# Substitution by Substitution: A Minibinder Against an ArsC Family Regulator

The target here is an ArsC family transcriptional regulator from Gammaproteobacteria bacterium SG8_31; the sequence shown may be one domain of it. The binder is a 93-residue minibinder. Everything below about structure or binding was computed, not measured at the bench.

Target sequence: MAITLFGIASCDTCRKARRWLDENDLAYHYHDIRRDGLPATALKDWVRRAGWEAVLNRRSATWRRIPDVDRNIDGPEEAMVLMREYPPIIKRPILSAGKTLLVGFDPDEYAATLLGSSK

Starting design: MSEVVRELLEEAARQLKEAKENPDEMEAVRRQVKDGNGRTKYAKIAHFDGNAYFFLFDENAKRLLKSDLREAEEDPELAEEFRRKLKKLLGVQ

Predicted structure:
Amino acid sequence: MAITLFGIASCDTCRKARRWLDENDLAYHYHDIRRDGLPATALKDWVRRAGWEAVLNRRSATWRRIPDVDRNIDGPEEAMVLMREYPPIIKRPILSAGKTLLVGFDPDEYAATLLGSSK
Amino acid sequence: MSEVVRELLEEAARQLKEAKENPDEMEAVRRQVKDGNGRTKYAKIAHFDGNAYFFLFDENAKRLLKSDLREAEEDPELAEEFRRKLKKLLGVQ
Repeated sequence: MAITLFGIASCDTCRKARRWLDENDLAYHYHDIRRDGLPATALKDWVRRAGWEAVLNRRSATWRRIPDVDRNIDGPEEAMVLMREYPPIIKRPILSAGKTLLVGFDPDEYAATLLGSSK
Repeated sequence: MSEVVRELLEEAARQLKEAKENPDEMEAVRRQVKDGNGRTKYAKIAHFDGNAYFFLFDENAKRLLKSDLREAEEDPELAEEFRRKLKKLLGVQ
């Protein structure tokens, strides 16, 4: 099961997630959204699985700088177009591994989902 | 006024064609226009999944119109309704 972690270089939560994965001996591919781009298929997958509101980072500085007319979003199509235009409004990191999708970094959630060994 | 409407309708048609030719693209074209009363309106045409969606907003970013352009192209009644609504919103005093 290949783990892909999506983020950007200057993201503290992304660094924490990478450290967590390293400390738990989980191999992963790191995809830098700004350097490598964001494929439309990946964004569609995330929005379908988690919902566009869960993927959108309204607390980002970038979100606050977007004109009001563009922030008036009525559904997933508009949200995804805006996320492609302004990648920093996507919550970071996003971990994808087969059927698993984790939005943001929560070490308890990562452990429960990725290490989920029975006791 | 009718020139603004004509230009927006031509842009909408152009963008629908672009969207059909490039179904993986997600992007928007934006225009700022003046209505018949000199008030600012904002038009946005968003590409998604081989379709295009037309939006019109007033000067306060309130959405006035949303139209699925593939549906309008395929249904003459929807096309006429879209054109009529657009003319009313841009020409109404």

The starting design was modelled with its strands and nearby loops against the target. On one side, the binder's M26, in a loop, lay against the target's A40, K44, M80, V81 and R84. Further along, the binder's Y42 and F57, both on strands, covered the target's V69. Much of the remaining surface is acidic, and basic binder residues met it: R30 paired with the target's D70 and E85, K44 with E78, R63 with D74 and E78, and K66 with D74. In the opposite sense, the binder's D49 paired with the target's K44. Both chains have a K44, so the owner is always named.

Each round made one or two substitutions in the working design, meaning the best version so far. A version predicted to be better replaced it; otherwise the working design stayed as it was.

## Round 1: F48L

F48L was predicted to strengthen binding to the target, and it became the working design. Residue 48 sits on the second strand, where phenylalanine had touched the target's K44, E77 and M80. Leucine kept E77 and M80 but gave up K44. Elsewhere, the binder's K44 settled against the target's E78, while K66 lost its salt bridge with D74. The contact list doesn't account for the gain; perhaps a smaller nonpolar side chain simply suits this spot.

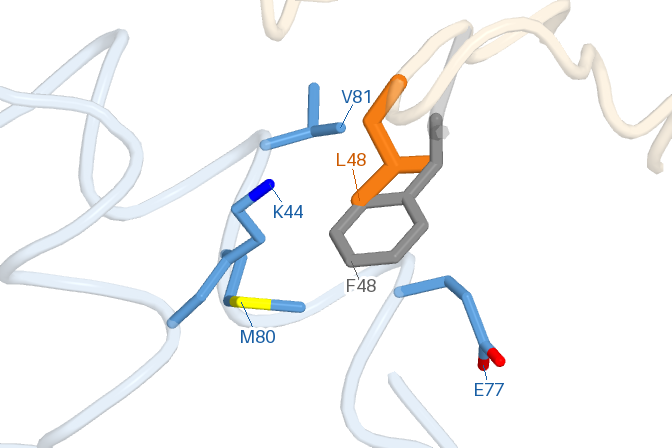
F48L on the binder, with the old side chain in gray, the new one in orange, and the target's K44, E77, M80 and V81 in blue. The close-ups each come from a single predicted structure, whose polar contacts are dashed; the text follows the consensus of the predictions, so the two can differ.

## Round 2: F55H and A61E

If the pair F55H and A61E is tested, it should come out behind the working design, which was kept. On the third strand, histidine still touched the target's E78, as phenylalanine had. In the loop, position 61 kept its contacts with D68 and V69 and its backbone hydrogen bond to N72, but glutamate now sat close to D68. Two negative charges side by side probably cost something, though the pair can't be split to prove it.

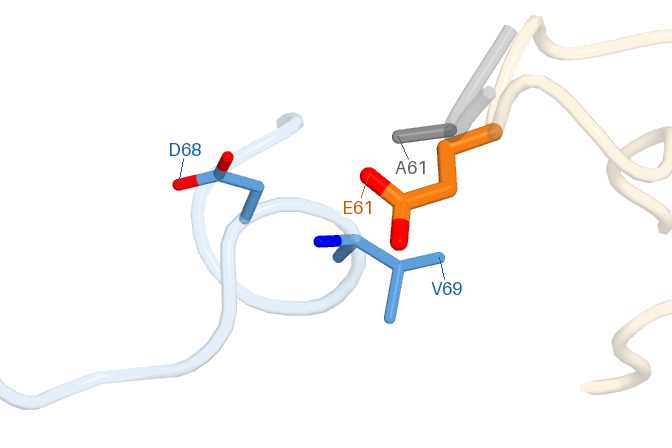
A61E on the binder, beside the target's D68 and V69.

## Round 3: E27S and L48K

Together, E27S and L48K likely left complex formation about as favorable as before, so the working design didn't change. E27, on the first strand, had only grazed the target's V81, and serine held no steady contact. The bigger change was at 48: lysine left E77 and M80 and formed a salt bridge with the target's D68. The whole binder was also modelled in a different pose, so this was less a local swap than a different way of sitting on the target.

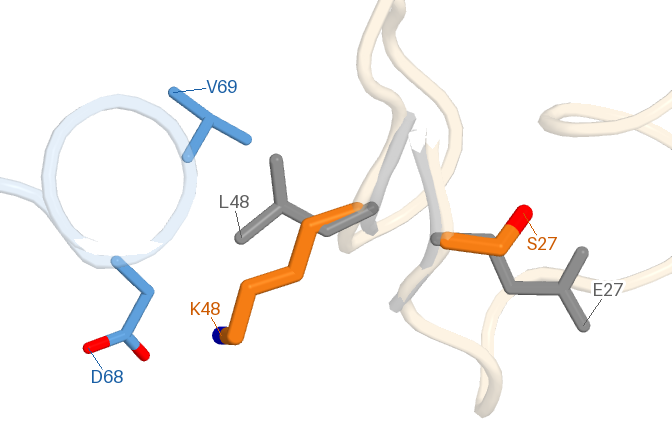
L48K and E27S, with the old binder laid onto the new pose, near the target's D68 and V69.

## Round 4: M26Q

Modeling suggested that, upon M26Q, the binder lost a great deal of affinity for the target; the substitution was dropped. The loop methionine had rested on A40, K44, M80, V81 and R84 of the target. With glutamine there, the model gave no placement that could be trusted. Glutamine is similar in length but polar, so the likely problem is a polar amide where a nonpolar side chain had been.

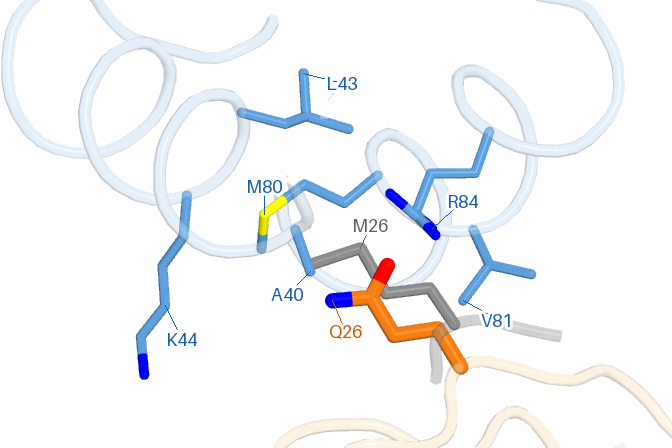
M26Q on the binder, with the target's A40, L43, K44, M80, V81 and R84.

## Round 5: M26K and K66E

So here's the deal with the variant carrying M26K and K66E: it was predicted to bind the target far worse, and the working design stood. M26 again gave up its broad nonpolar contact, this time for a charged lysine. K66, on the fourth strand, had only brushed the target's E77, and its replacement was acidic in an acidic neighborhood. Neither new residue had a reliable modelled position. Both changes look unfavorable on charge and polarity, but their shares can't be separated.

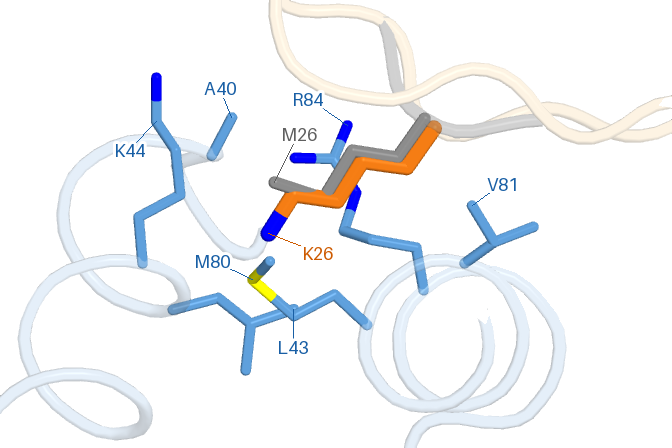
M26K, with the variant laid onto the earlier design's pose, near the target's A40, L43, K44, M80, V81 and R84.

## Round 6: F57R

For this binder, F57R was predicted to hinder binding severely, and it wasn't kept. F57 sits on the third strand, where its aromatic ring had covered the target's V69 and N72. Arginine's position there couldn't be modelled with confidence. The plausible reading is that a charged side chain is a poor replacement for a nonpolar ring against V69, even with acidic residues elsewhere on this surface.

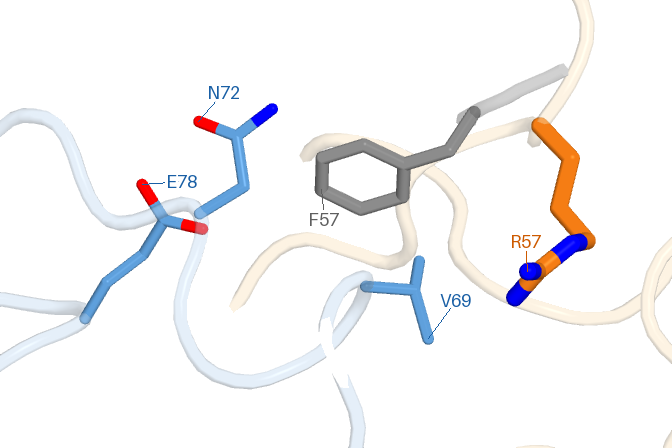
F57R, with the variant laid onto the earlier design's pose, near the target's V69, N72 and E78.

## Round 7: R63M

R63M was predicted to weaken binding to the target by a wide margin, leaving the working design in place. The loop arginine had made a hydrogen bond to the backbone of the target's N72 and a salt bridge with E78. Methionine kept neither and only leaned on D74. The binder's K44 picked up a salt bridge with D70, but that evidently didn't compensate in the prediction. The loss of positive charge beside acidic residues is the likely cause.

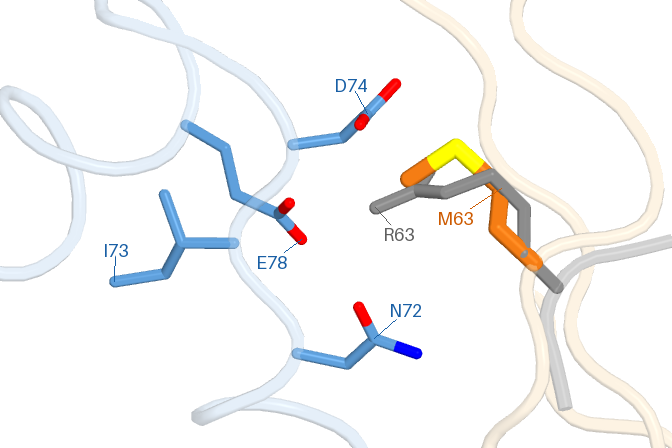
R63M on the binder, with the target's N72, I73, D74 and E78.

## Round 8: A28S

If A28S is tested, it should come out far behind the working design, which carried on unchanged. Residue 28 is on the first strand, and both alanine and serine made only light contact with the target's V81. R63 even gained a hydrogen bond to N72. Nothing in these contacts explains so large a predicted drop.

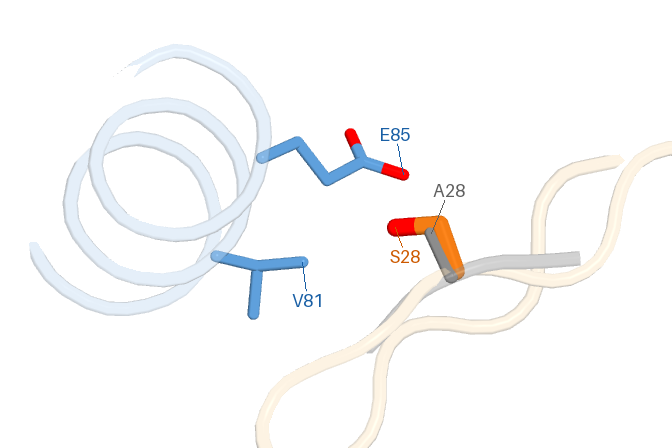
A28S on the binder, near the target's V81 and E85.

## Round 9: Y42M and D49K

The combination of Y42M and D49K likely disfavored complex formation strongly, and neither was carried forward. Y42, on the second strand, had lain against the target's V69. D49, in the loop that follows, had paired with the target's K44. Neither replacement could be placed reliably. D49K sets lysine opposite lysine, swapping attraction for repulsion, which probably hurt; how much Y42M added is unknown.

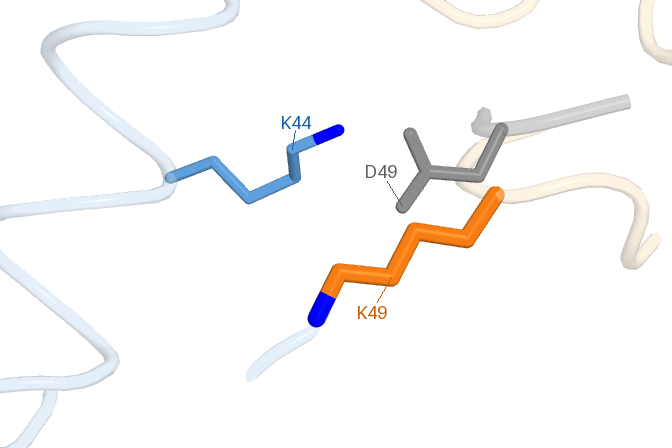
D49K on the binder, facing the target's K44.

## Round 10: E27L and H47K

Modeling suggested that, upon E27L and H47K, the binder gained affinity for the target, and both entered the working design. Each residue lies on a strand, and each only skimmed the target's V81 before and after. The visible changes were elsewhere: the binder's K44 gained a salt bridge with D70, and K66 regained one with D74. Those extra charge pairs may explain the gain, but which substitution deserves the credit is open.

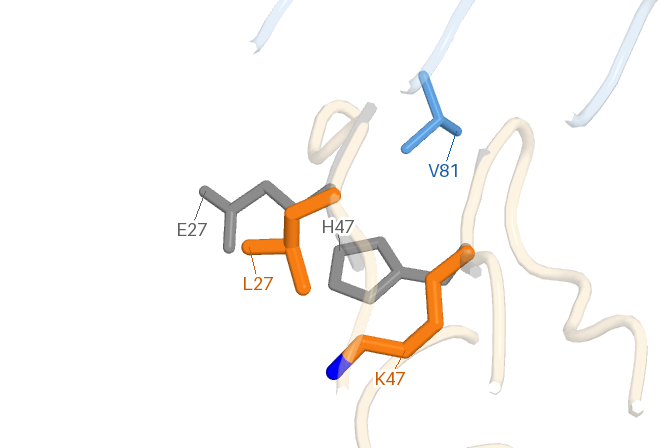
E27L and H47K on the binder, near the target's V81.

## Round 11: M26V and L27E

So here's the deal with the variant carrying M26V and L27E: it was predicted to bind the target far worse, so both were left out. Valine is nonpolar but shorter than methionine, and it reached only the target's R84, losing A40, K44 and M80. Glutamate at 27 held no steady contact. The binder's K44 also lost its link to E78, and F57 its touch on N72. New contacts from D24, A46 and K66 didn't offset this. Valine's small size is a likely factor, with L27E changed alongside.

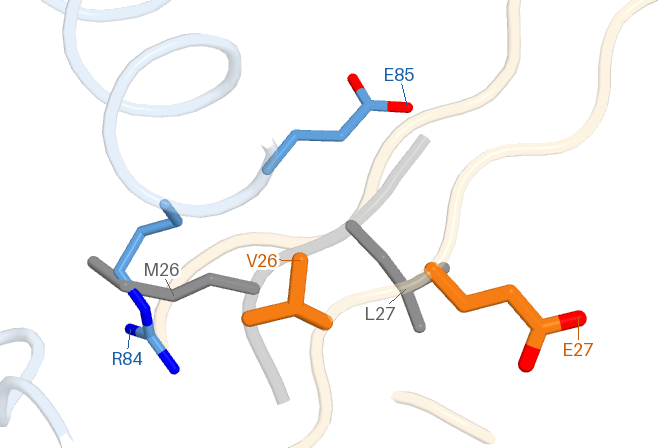
M26V and L27E, with the old binder laid onto the new pose, near the target's R84 and E85.

## Round 12: M26Y and Y42L

For this binder, M26Y with Y42L was predicted to hinder binding badly, and the working design remained. Tyrosine at 26 is large, but it is rigid and carries a hydroxyl, unlike methionine. At 42, leucine replaced the aromatic ring that had covered the target's V69. Neither residue had a dependable modelled position, and the round can't say which change did more harm.

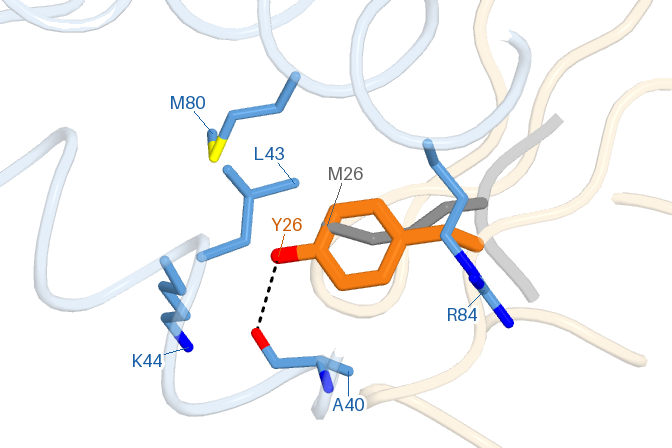
M26Y on the binder, with the target's A40, L43, K44, M80 and R84.

## Round 13: A46W and R63H

A46W together with R63H was predicted to weaken binding to the target greatly, and both were dropped. A46, on the second strand, had made slight contact with the target's V81; tryptophan is far bulkier. R63 had been joined to N72, D74 and E78, and histidine carries much less positive charge at neutral pH. Neither newcomer was placed with confidence, so the blame may be shared.

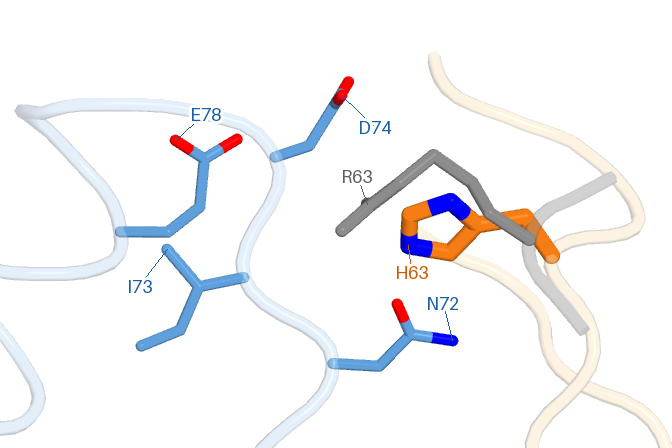
R63H on the binder, with the target's N72, I73, D74 and E78.

## Round 14: R63F

If R63F is tested, it should come out behind the working design, which again stayed put. Phenylalanine only grazed the target's N72 and D74, where arginine had formed a hydrogen bond and two salt bridges. K66 gained a salt bridge with E77, but the balance was still unfavorable. As with methionine, an uncharged side chain likely wastes the acidic surroundings.

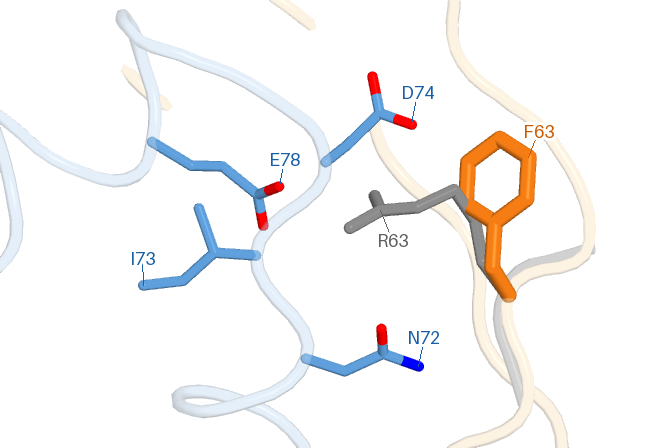
R63F on the binder, with the target's N72, I73, D74 and E78.

## Round 15: R63K and K88E

The pair R63K and K88E likely left complex formation roughly unaffected, and the working design was retained. Lysine at 63 kept the salt bridges with the target's D74 and E78 but lost the hydrogen bond to the backbone of N72. Position 88, on the third helix, had no steady target contact either way. Keeping the positive charge at 63 probably preserved most of what mattered there.

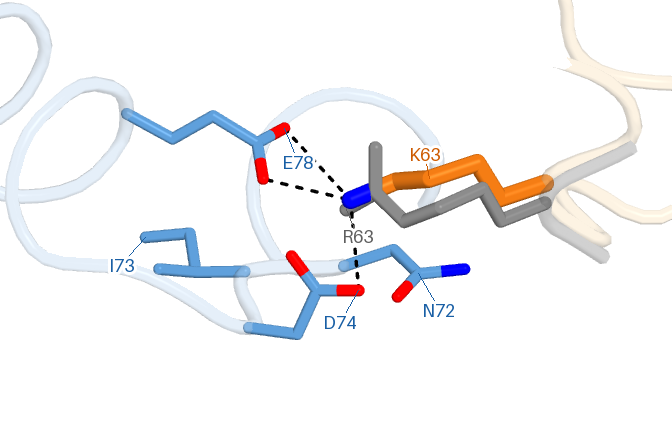
R63K on the binder, with the target's N72, I73, D74 and E78.

## Round 16: R30K and A61S

Modeling suggested that, upon R30K and A61S, the binder lost much of its affinity for the target, and neither was kept. Yet lysine at 30, on the first strand, still paired with the target's D70 and E85, and serine at 61 even added a hydrogen bond to the backbone of V69. The binder's K44 did lose its salt bridge with D70, but that seems thin as an explanation for so large a drop.

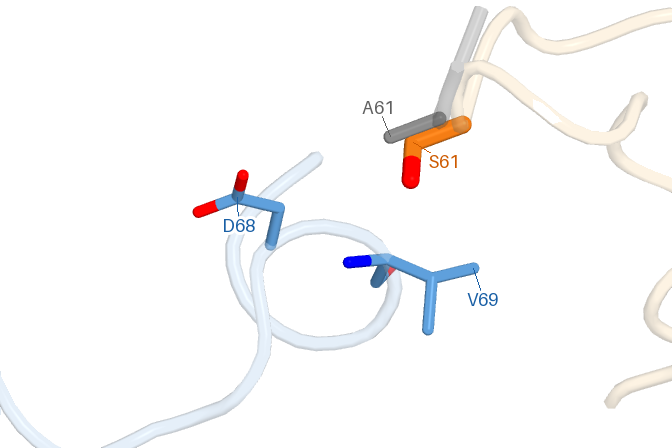
A61S on the binder, beside the target's D68 and V69.

## Round 17: K44R and F55I

So here's the deal with the variant carrying K44R and F55I: it was predicted to bind the target better, and it became the working design. On the second strand, arginine kept the salt bridge with the target's E78, gave up the one with D70, and gained hydrogen bonds to the backbone of V69, D70 and N72. Isoleucine at 55 still rested on E78. K66 switched its salt bridge from D74 to E78. Arginine's added hydrogen bonds are a reasonable explanation, though F55I may have contributed.

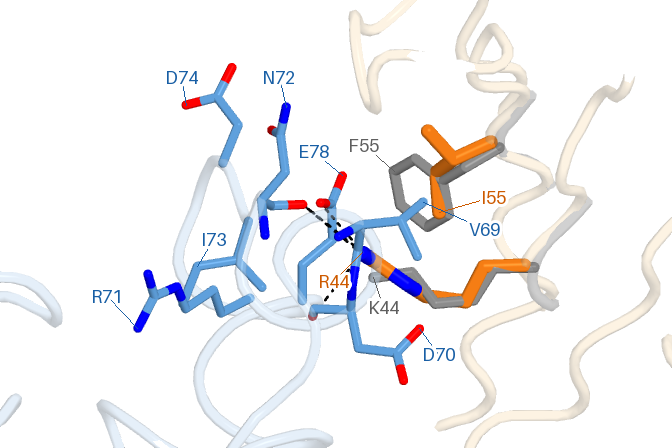
K44R and F55I on the binder, with the target's V69, D70, R71, N72, I73, D74 and E78.

## Round 18: E25G and A28R

For this binder, E25G with A28R was predicted to hinder binding, so the working design held. On paper, A28R looked generous: arginine formed a salt bridge with the target's D70 and E85, a hydrogen bond to the backbone of D70, and contact with V81. E25, in a loop, had no steady contact before or after becoming glycine. The contacts don't explain the setback.

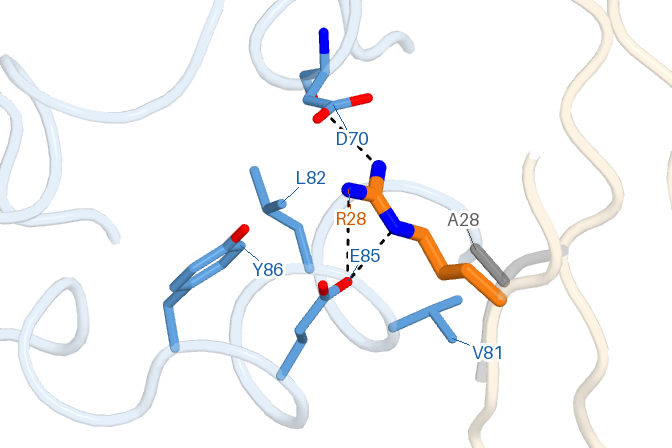
A28R on the binder, with the target's D70, V81, L82, E85 and Y86.

## Round 19: A28V

A28V was predicted to weaken binding to the target severely, and it was not adopted. Valine made firmer contact with the target's V81 than alanine had, and R63 gained contact with D74. Again, the listed contacts improved while the prediction fell, and they offer no reason why.

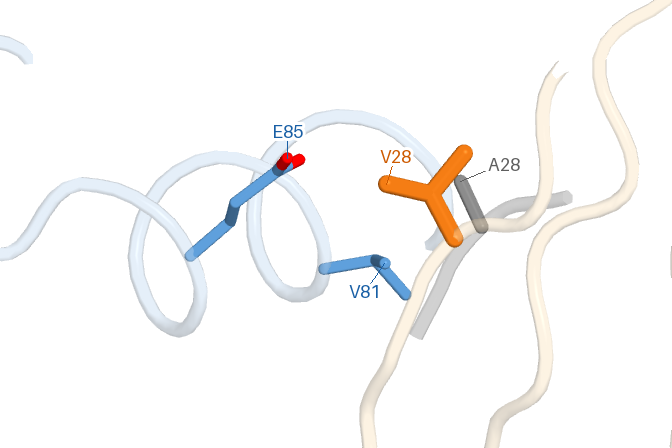
A28V on the binder, near the target's V81 and E85.

## The final design

The best design was therefore the one from round 17, carrying E27L, K44R, H47K, F48L and F55I. It was predicted to bind far better than the start.

Final design: MSEVVRELLEEAARQLKEAKENPDEMLAVRRQVKDGNGRTKYARIAKLDGNAYFILFDENAKRLLKSDLREAEEDPELAEEFRRKLKKLLGVQ

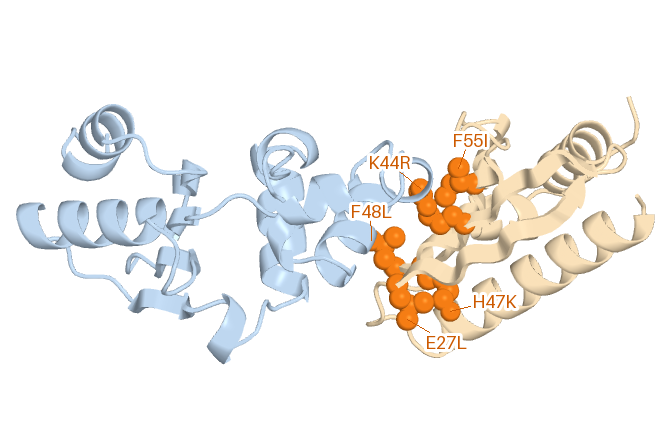
The whole final complex, with the target in pale blue, the binder in pale orange, and the side chains that differ from the start as orange spheres.

## What this target wants from a binder

The predictions favor a nonpolar anchor at binder position 26, against the target's A40, K44, M80, V81 and R84. Methionine outdid glutamine, lysine, valine and tyrosine, though only glutamine was tried alone. They also favor an aromatic residue at 57 over V69 and N72, where arginine alone was costly. Tyrosine at 42 seems worth keeping too, but both of its replacements came with a second change.

Around the target's D70, D74, E77 and E78, the predictions favor positive charge. Position 63 is the clearest case: methionine and phenylalanine each did worse alone, while lysine roughly held level alongside a distant change. Arginine at 44 looks promising, with F55I sharing the credit. The exception is the target's K44, which is better met by an acidic residue such as D49.

Position 48 favored leucine over phenylalanine, while lysine there came with a new pose and no clear gain. Position 28 is best left as alanine: serine, valine and, with E25G, arginine all fell behind, even when they added contacts. That is the broader caution here: more contacts did not reliably mean stronger predicted binding.